The target is Cystatin-A from Xenopus.

Target sequence: MAAKGMPMPGGLGSPKPATPEVQKLTDQVKAEVFKKEGRNLHKFHAVSFATQTVAGYNYIIKVESDANEYFLIKVYVDLNKKVELKGYQKGKNKDTPLTLF

Starting binder sequence: GNNEEDRLLTREQAEKLLAAVREEMGDSLAFRRFVRRVRRILRRNGSITVRDWKRELRRFYRELGEEWLRNQ

Computed backbone of the complex, before any changes:
Amino acid sequence: MAAKGMPMPGGLGSPKPATPEVQKLTDQVKAEVFKKEGRNLHKFHAVSFATQTVAGYNYIIKVESDANEYFLIKVYVDLNKKVELKGYQKGKNKDTPLTLF
Amino acid sequence: GNNEEDRLLTREQAEKLLAAVREEMGDSLAFRRFVRRVRRILRRNGSITVRDWKRELRRFYRELGEEWLRNQ
């Protein structure tokens, strides 16, 4: 490794700004997150993400929601493009680092 | 047993995953060794199980961390 900083623990890639493709993944799991939260939420905008390659791809996505609350969501995309919500963390803010969970 | 871990990855799928790991983690001695090990399995067996892929990937991450620490 050159003089760059430490590789992200657990094989999580560097953070990147959200893309339309990442927003599409976010939209696909949005209803499930809202149902699990049981709160009246509306905004669910991806702002940044990082990936971990496994036998498919785990996405850790920072999502801006209502009242300046942020979520970290973990979305698995298999090699056949099937999308699955693996978990999420609520009550985050814009500065929360992307981490594996 | 764990039926998902017995699932076979084709050479094409494994190569796609290797490319993604390179993009995420860069090219290093640890990565080149990882590629060599995965390709050896592919040559021997025609495919690689999810179990073997995950084992080799975990080893890669460990070796990458060790390589980084050694180079500080």

All structures described here, and all judgements of whether a mutation helps, harms or preserves binding, are computed rather than measured.

The first candidate carries K54L in the binder's fourth helix, where the lysine only grazes target A55. Versus the starting design, it is predicted to bind better, and it becomes the best design so far. The leucine rests against target V54, probably because a compact hydrocarbon side chain suits this nonpolar loop better than a flexible, charged one.

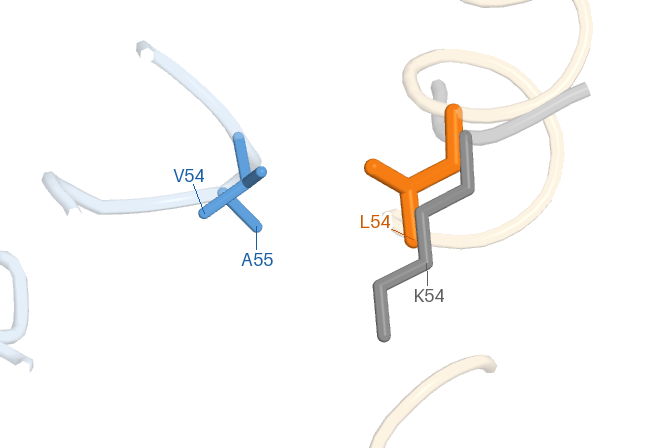
K54L beside target V54 and A55, with the old side chain in gray, the new one in orange and target residues in blue. The close-ups each come from a single predicted structure, whose polar contacts are dashed; the text counts only contacts that most of the models share.

E24Y replaces a glutamate in the binder's second helix that lies against target G13, T51, Q52 and T53, hydrogen bonding to both threonines and to the backbone of T53. Under this mutation, predicted binding is far worse, and the glutamate stays. No reliable bound arrangement emerges. A bulky ring presumably cannot reproduce the glutamate's hydrogen bonds along this target strand.

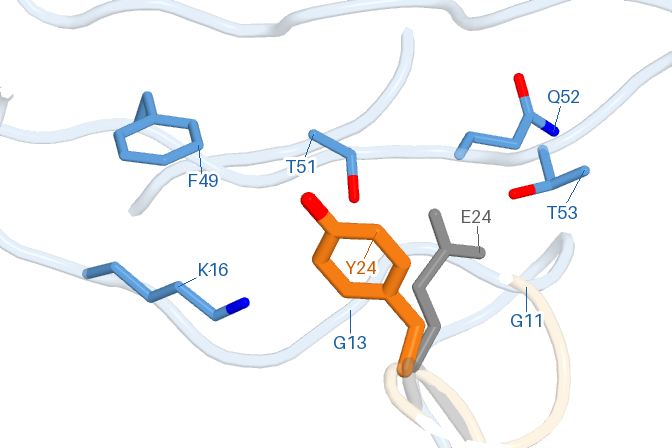
E24Y overlaid on the earlier design's pose, near target G13, T51, Q52 and T53.

F34L alters the binder's third helix, where the phenylalanine has no consistent contact with the target. Binding after F34L is predicted to be about the same, and the mutation is not kept. The leucine also stays clear of the target, so it likely matters little to the interface.

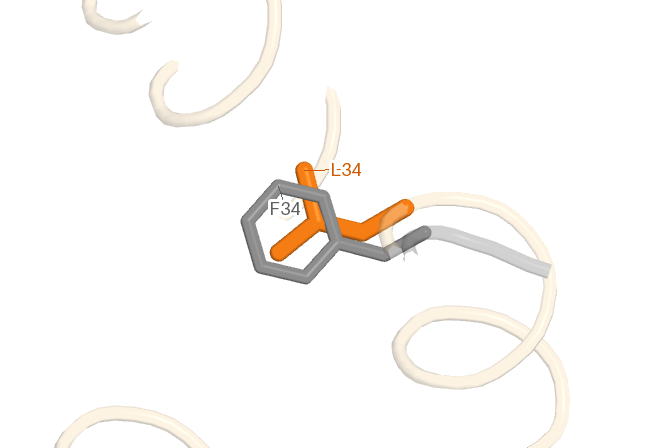
F34L, with no target residue close enough to be drawn.

Q13D puts an acid in the binder's second helix, in place of a glutamine that leans on target L79. The candidate is predicted to bind about as well as the best design so far and is set aside. The aspartate still meets target L79, suggesting that this contact needs neither the glutamine's length nor its neutrality.

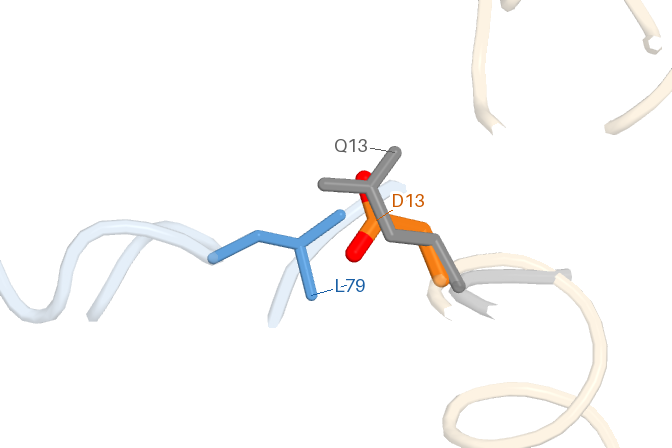
Q13D next to target L79.

L17V shortens a second-helix leucine that nestles among target T53, A55, Y57 and L79. Predicted binding to the target is far worse, so the leucine is retained. The variant cannot be placed on the target with confidence. Valine is also hydrophobic, but it probably lacks the reach to fill this site, and its branching near the backbone is less favorable in a helix.

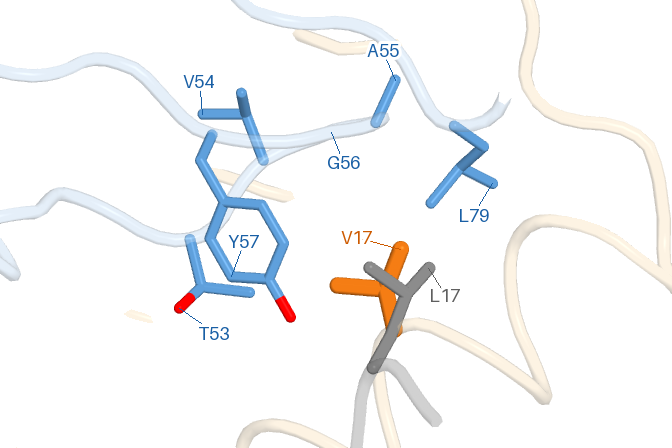
L17V among target T53, A55, Y57 and L79.

W53K removes a tryptophan in the binder's fourth helix that covers target A55 and hydrogen bonds to the backbone of target V54. Binding after W53K is expected to be far weaker, and the mutation is rejected. The modelled complex is too uncertain to assign contacts. Lysine can donate hydrogen bonds, but it likely cannot substitute for a rigid ring that presents both a donor and a broad nonpolar face.

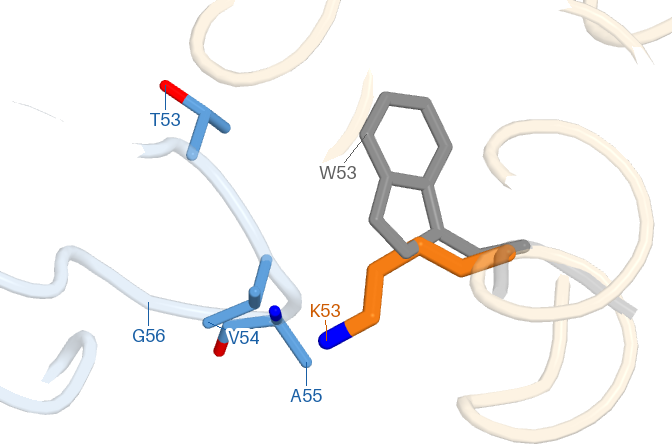
W53K overlaid on the earlier design's pose, beside target T53, V54, A55 and G56.

L9I changes a binder loop residue that just brushes target L79. Versus the best design so far, the candidate is predicted to bind about equally well, and it is not adopted. The isoleucine sits more fully against target L79, while binder W68 loses its hydrogen bond to the backbone of target G5. The two changes may offset each other, or both may be minor.

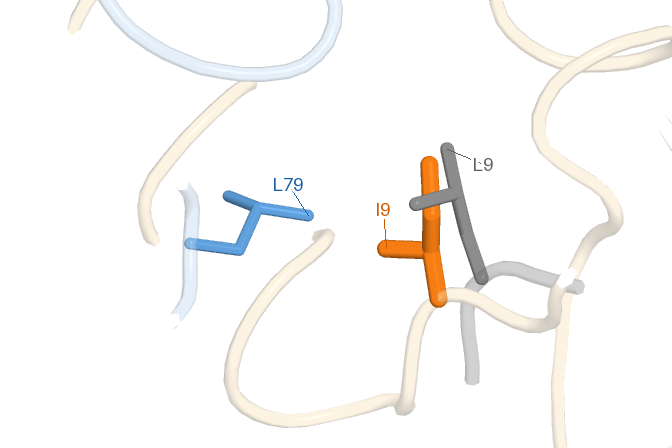
L9I next to target L79.

W53F returns to the binder tryptophan that contacts target V54 and A55, this time substituting another aromatic residue. Under W53F, modelled binding is far worse, and the tryptophan remains. No dependable binding mode is found. Phenylalanine offers a ring without a donor, and lysine a donor without a ring, so the site appears to need tryptophan's combination, although its sheer size may also matter.

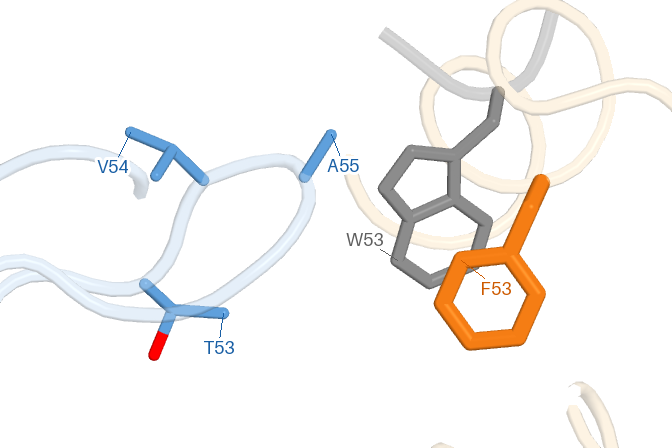
W53F beside target T53, V54 and A55.

A20S adds a hydroxyl to a second-helix alanine that touches target T53. Predicted binding is essentially unchanged, and the alanine is kept. The serine preserves that contact and also reaches target Y57, forming a hydrogen bond to it. The new bond may only repay the cost of taking the hydroxyl out of water.

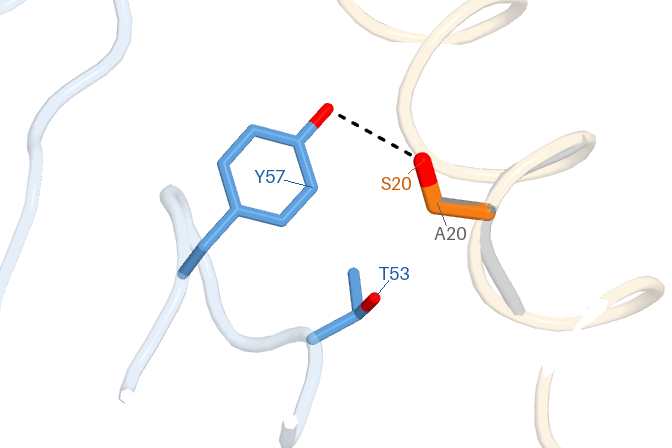
A20S with target T53 and Y57.

V21Y enlarges the next binder residue, a valine that also rests on target T53. This candidate is predicted to bind far worse than the best design so far and is discarded. Its position on the target is unresolved. The likely difficulty is crowding, since a tyrosine ring needs much more room than valine between helix and strand.

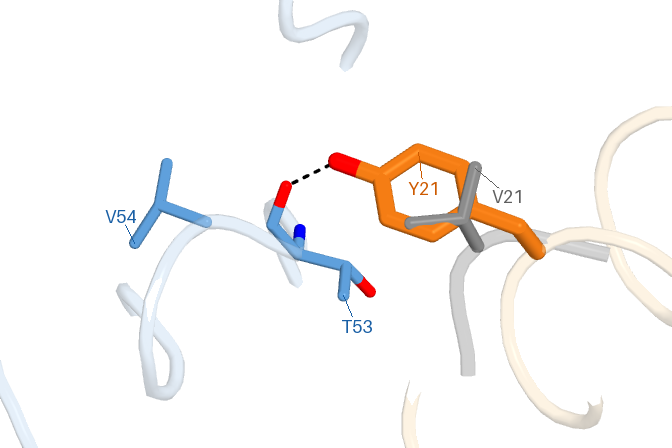
V21Y near target T53 and V54.

E24R reverses the charge of the binder glutamate that hydrogen bonds to target T51 and T53. Under E24R, binding is computed to be far worse, and the mutation is dropped. No trustworthy complex results. Arginine's long side chain donates hydrogen bonds rather than accepting them, so, like tyrosine, it probably has the wrong size and bonding geometry for this site.

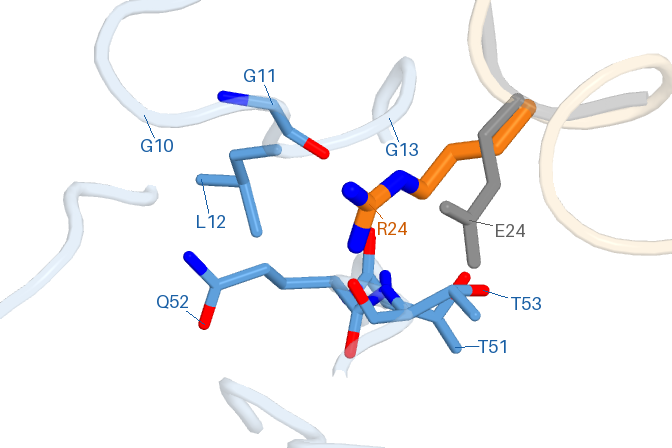
E24R overlaid on the earlier design's pose, near target G11, G13, T51, Q52 and T53.

L54I exchanges the binder leucine lying against target V54 for its isomer. Binding after L54I is predicted to be weaker, so the leucine stays. The isoleucine still touches target V54, but binder L64 loses contact with target P7, and binder W68 loses its bond to the backbone of target G5. The different branching may shift the fourth helix and loosen its far end, suggesting that shape matters here alongside hydrophobicity.

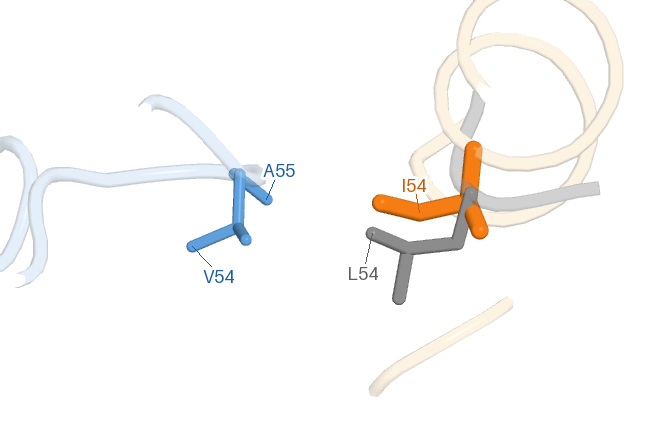
L54I beside target V54 and A55.

L9Q makes a polar residue of the binder loop leucine at the fringe of target L79. Versus the best design so far, it is predicted to bind worse and is not carried forward. The glutamine only skims target A55 and L79, binder W53 loses its contact with target A55, and binder W68 no longer bonds to target G5. L9I loses that same bond without a net penalty, so weakened nonpolar contact around target A55 is the likelier explanation.

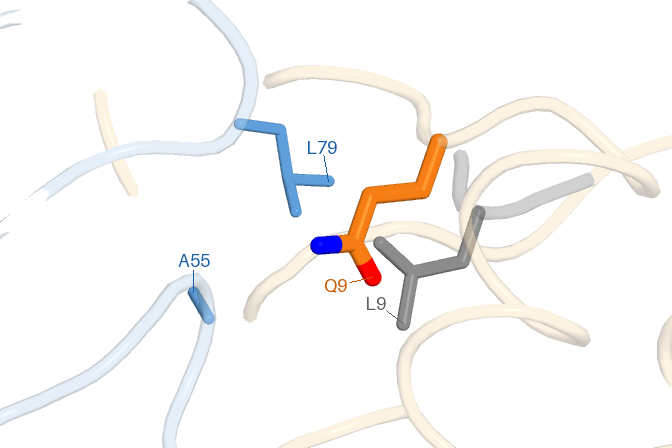
L9Q near target A55 and L79.

E24Q swaps the binder glutamate facing target T51, Q52 and T53 for its neutral amide. Under E24Q, predicted binding is about the same, and the glutamate is left in place. The glutamine keeps the hydrogen bonds to both threonines and the T53 backbone, although the surrounding fit is less close and binder A20 parts from target T53. Considered with tyrosine and arginine, this suggests that the position depends on size and hydrogen bonding more than on negative charge.

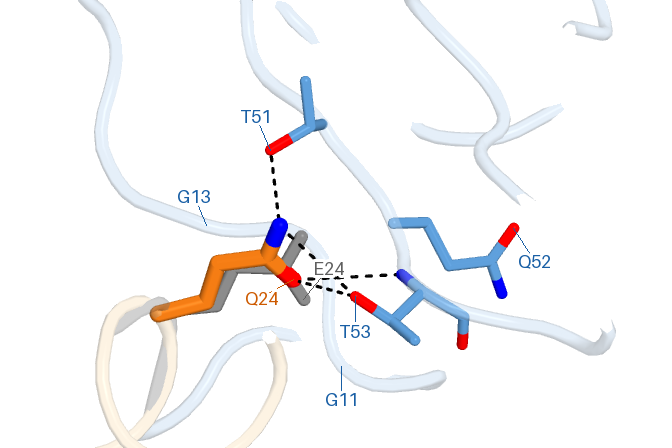
E24Q with target G13, T51, Q52 and T53.

M25Q replaces a second-helix methionine that lies against target G11. Binding after M25Q is predicted to be stronger, and this candidate becomes the best design so far. The glutamine hydrogen bonds to the backbone of target G11. Glycine leaves its backbone accessible and offers little nonpolar surface, so an amide plausibly makes a better partner than methionine.

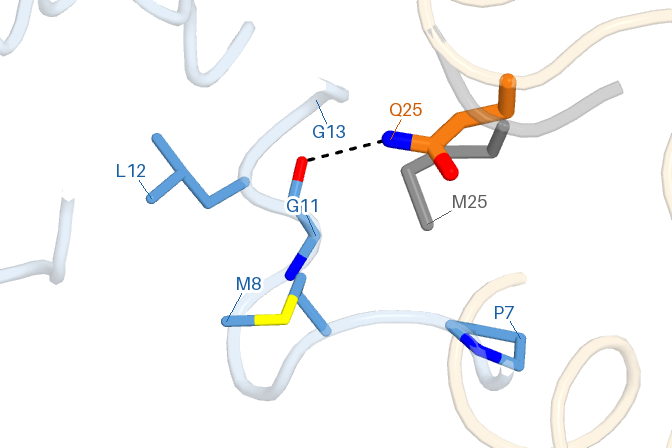
M25Q near target P7, M8, G11, L12 and G13.

S28Y places an aromatic ring in a binder loop, where the serine makes no lasting contact with the target. It is predicted to bind about as well as the best design so far and is not retained. The tyrosine makes glancing contact with target A2, A3 and K4, probably too little to add anything.

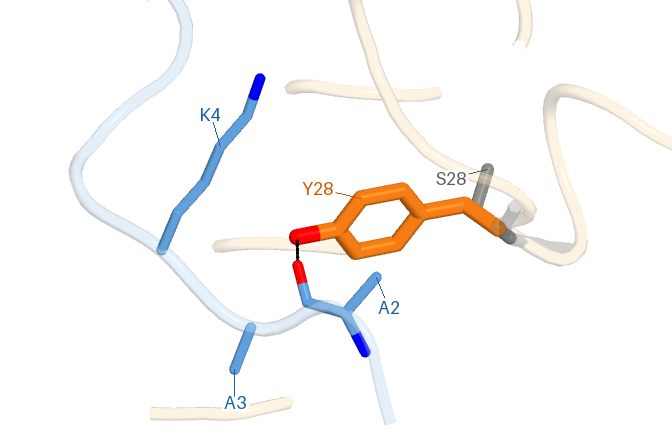
S28Y near target A2, A3 and K4.

The best design overall carries M25Q/K54L. Its interface is modelled with confidence, and it is predicted to bind far better than the starting design.

Final binder sequence: GNNEEDRLLTREQAEKLLAAVREEQGDSLAFRRFVRRVRRILRRNGSITVRDWLRELRRFYRELGEEWLRNQ

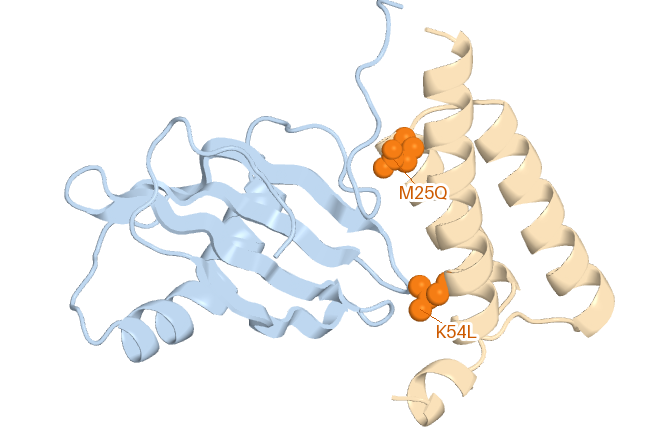
The whole final complex, with the target in pale blue, the binder in pale orange and the side chains that differ from the start as orange spheres.

The predictions favor a binder that combines close nonpolar contact around target V54, A55, Y57 and L79 with hydrogen bonds to the threonine-bearing strand and nearby backbone. On the binder, this means leucine at 17, a compact residue such as valine at 21, tryptophan at 53, and leucine rather than lysine or isoleucine at 54. Binder position 24 favors glutamate or glutamine for target T51 and T53, and position 25 favors glutamine for the backbone of target G11. Binder Y61, L64 and W68 extend the modelled interface along the target's N-terminal segment, although their requirements are untested.

Binder positions 13, 20, 28 and 34 tolerate the substitutions tried, without predicted gain. The changes the predictions disfavor are shortening binder L17, replacing W53 with lysine or phenylalanine, putting a bulky side chain at 21 or 24, and exchanging the nonpolar residue at 9 for glutamine.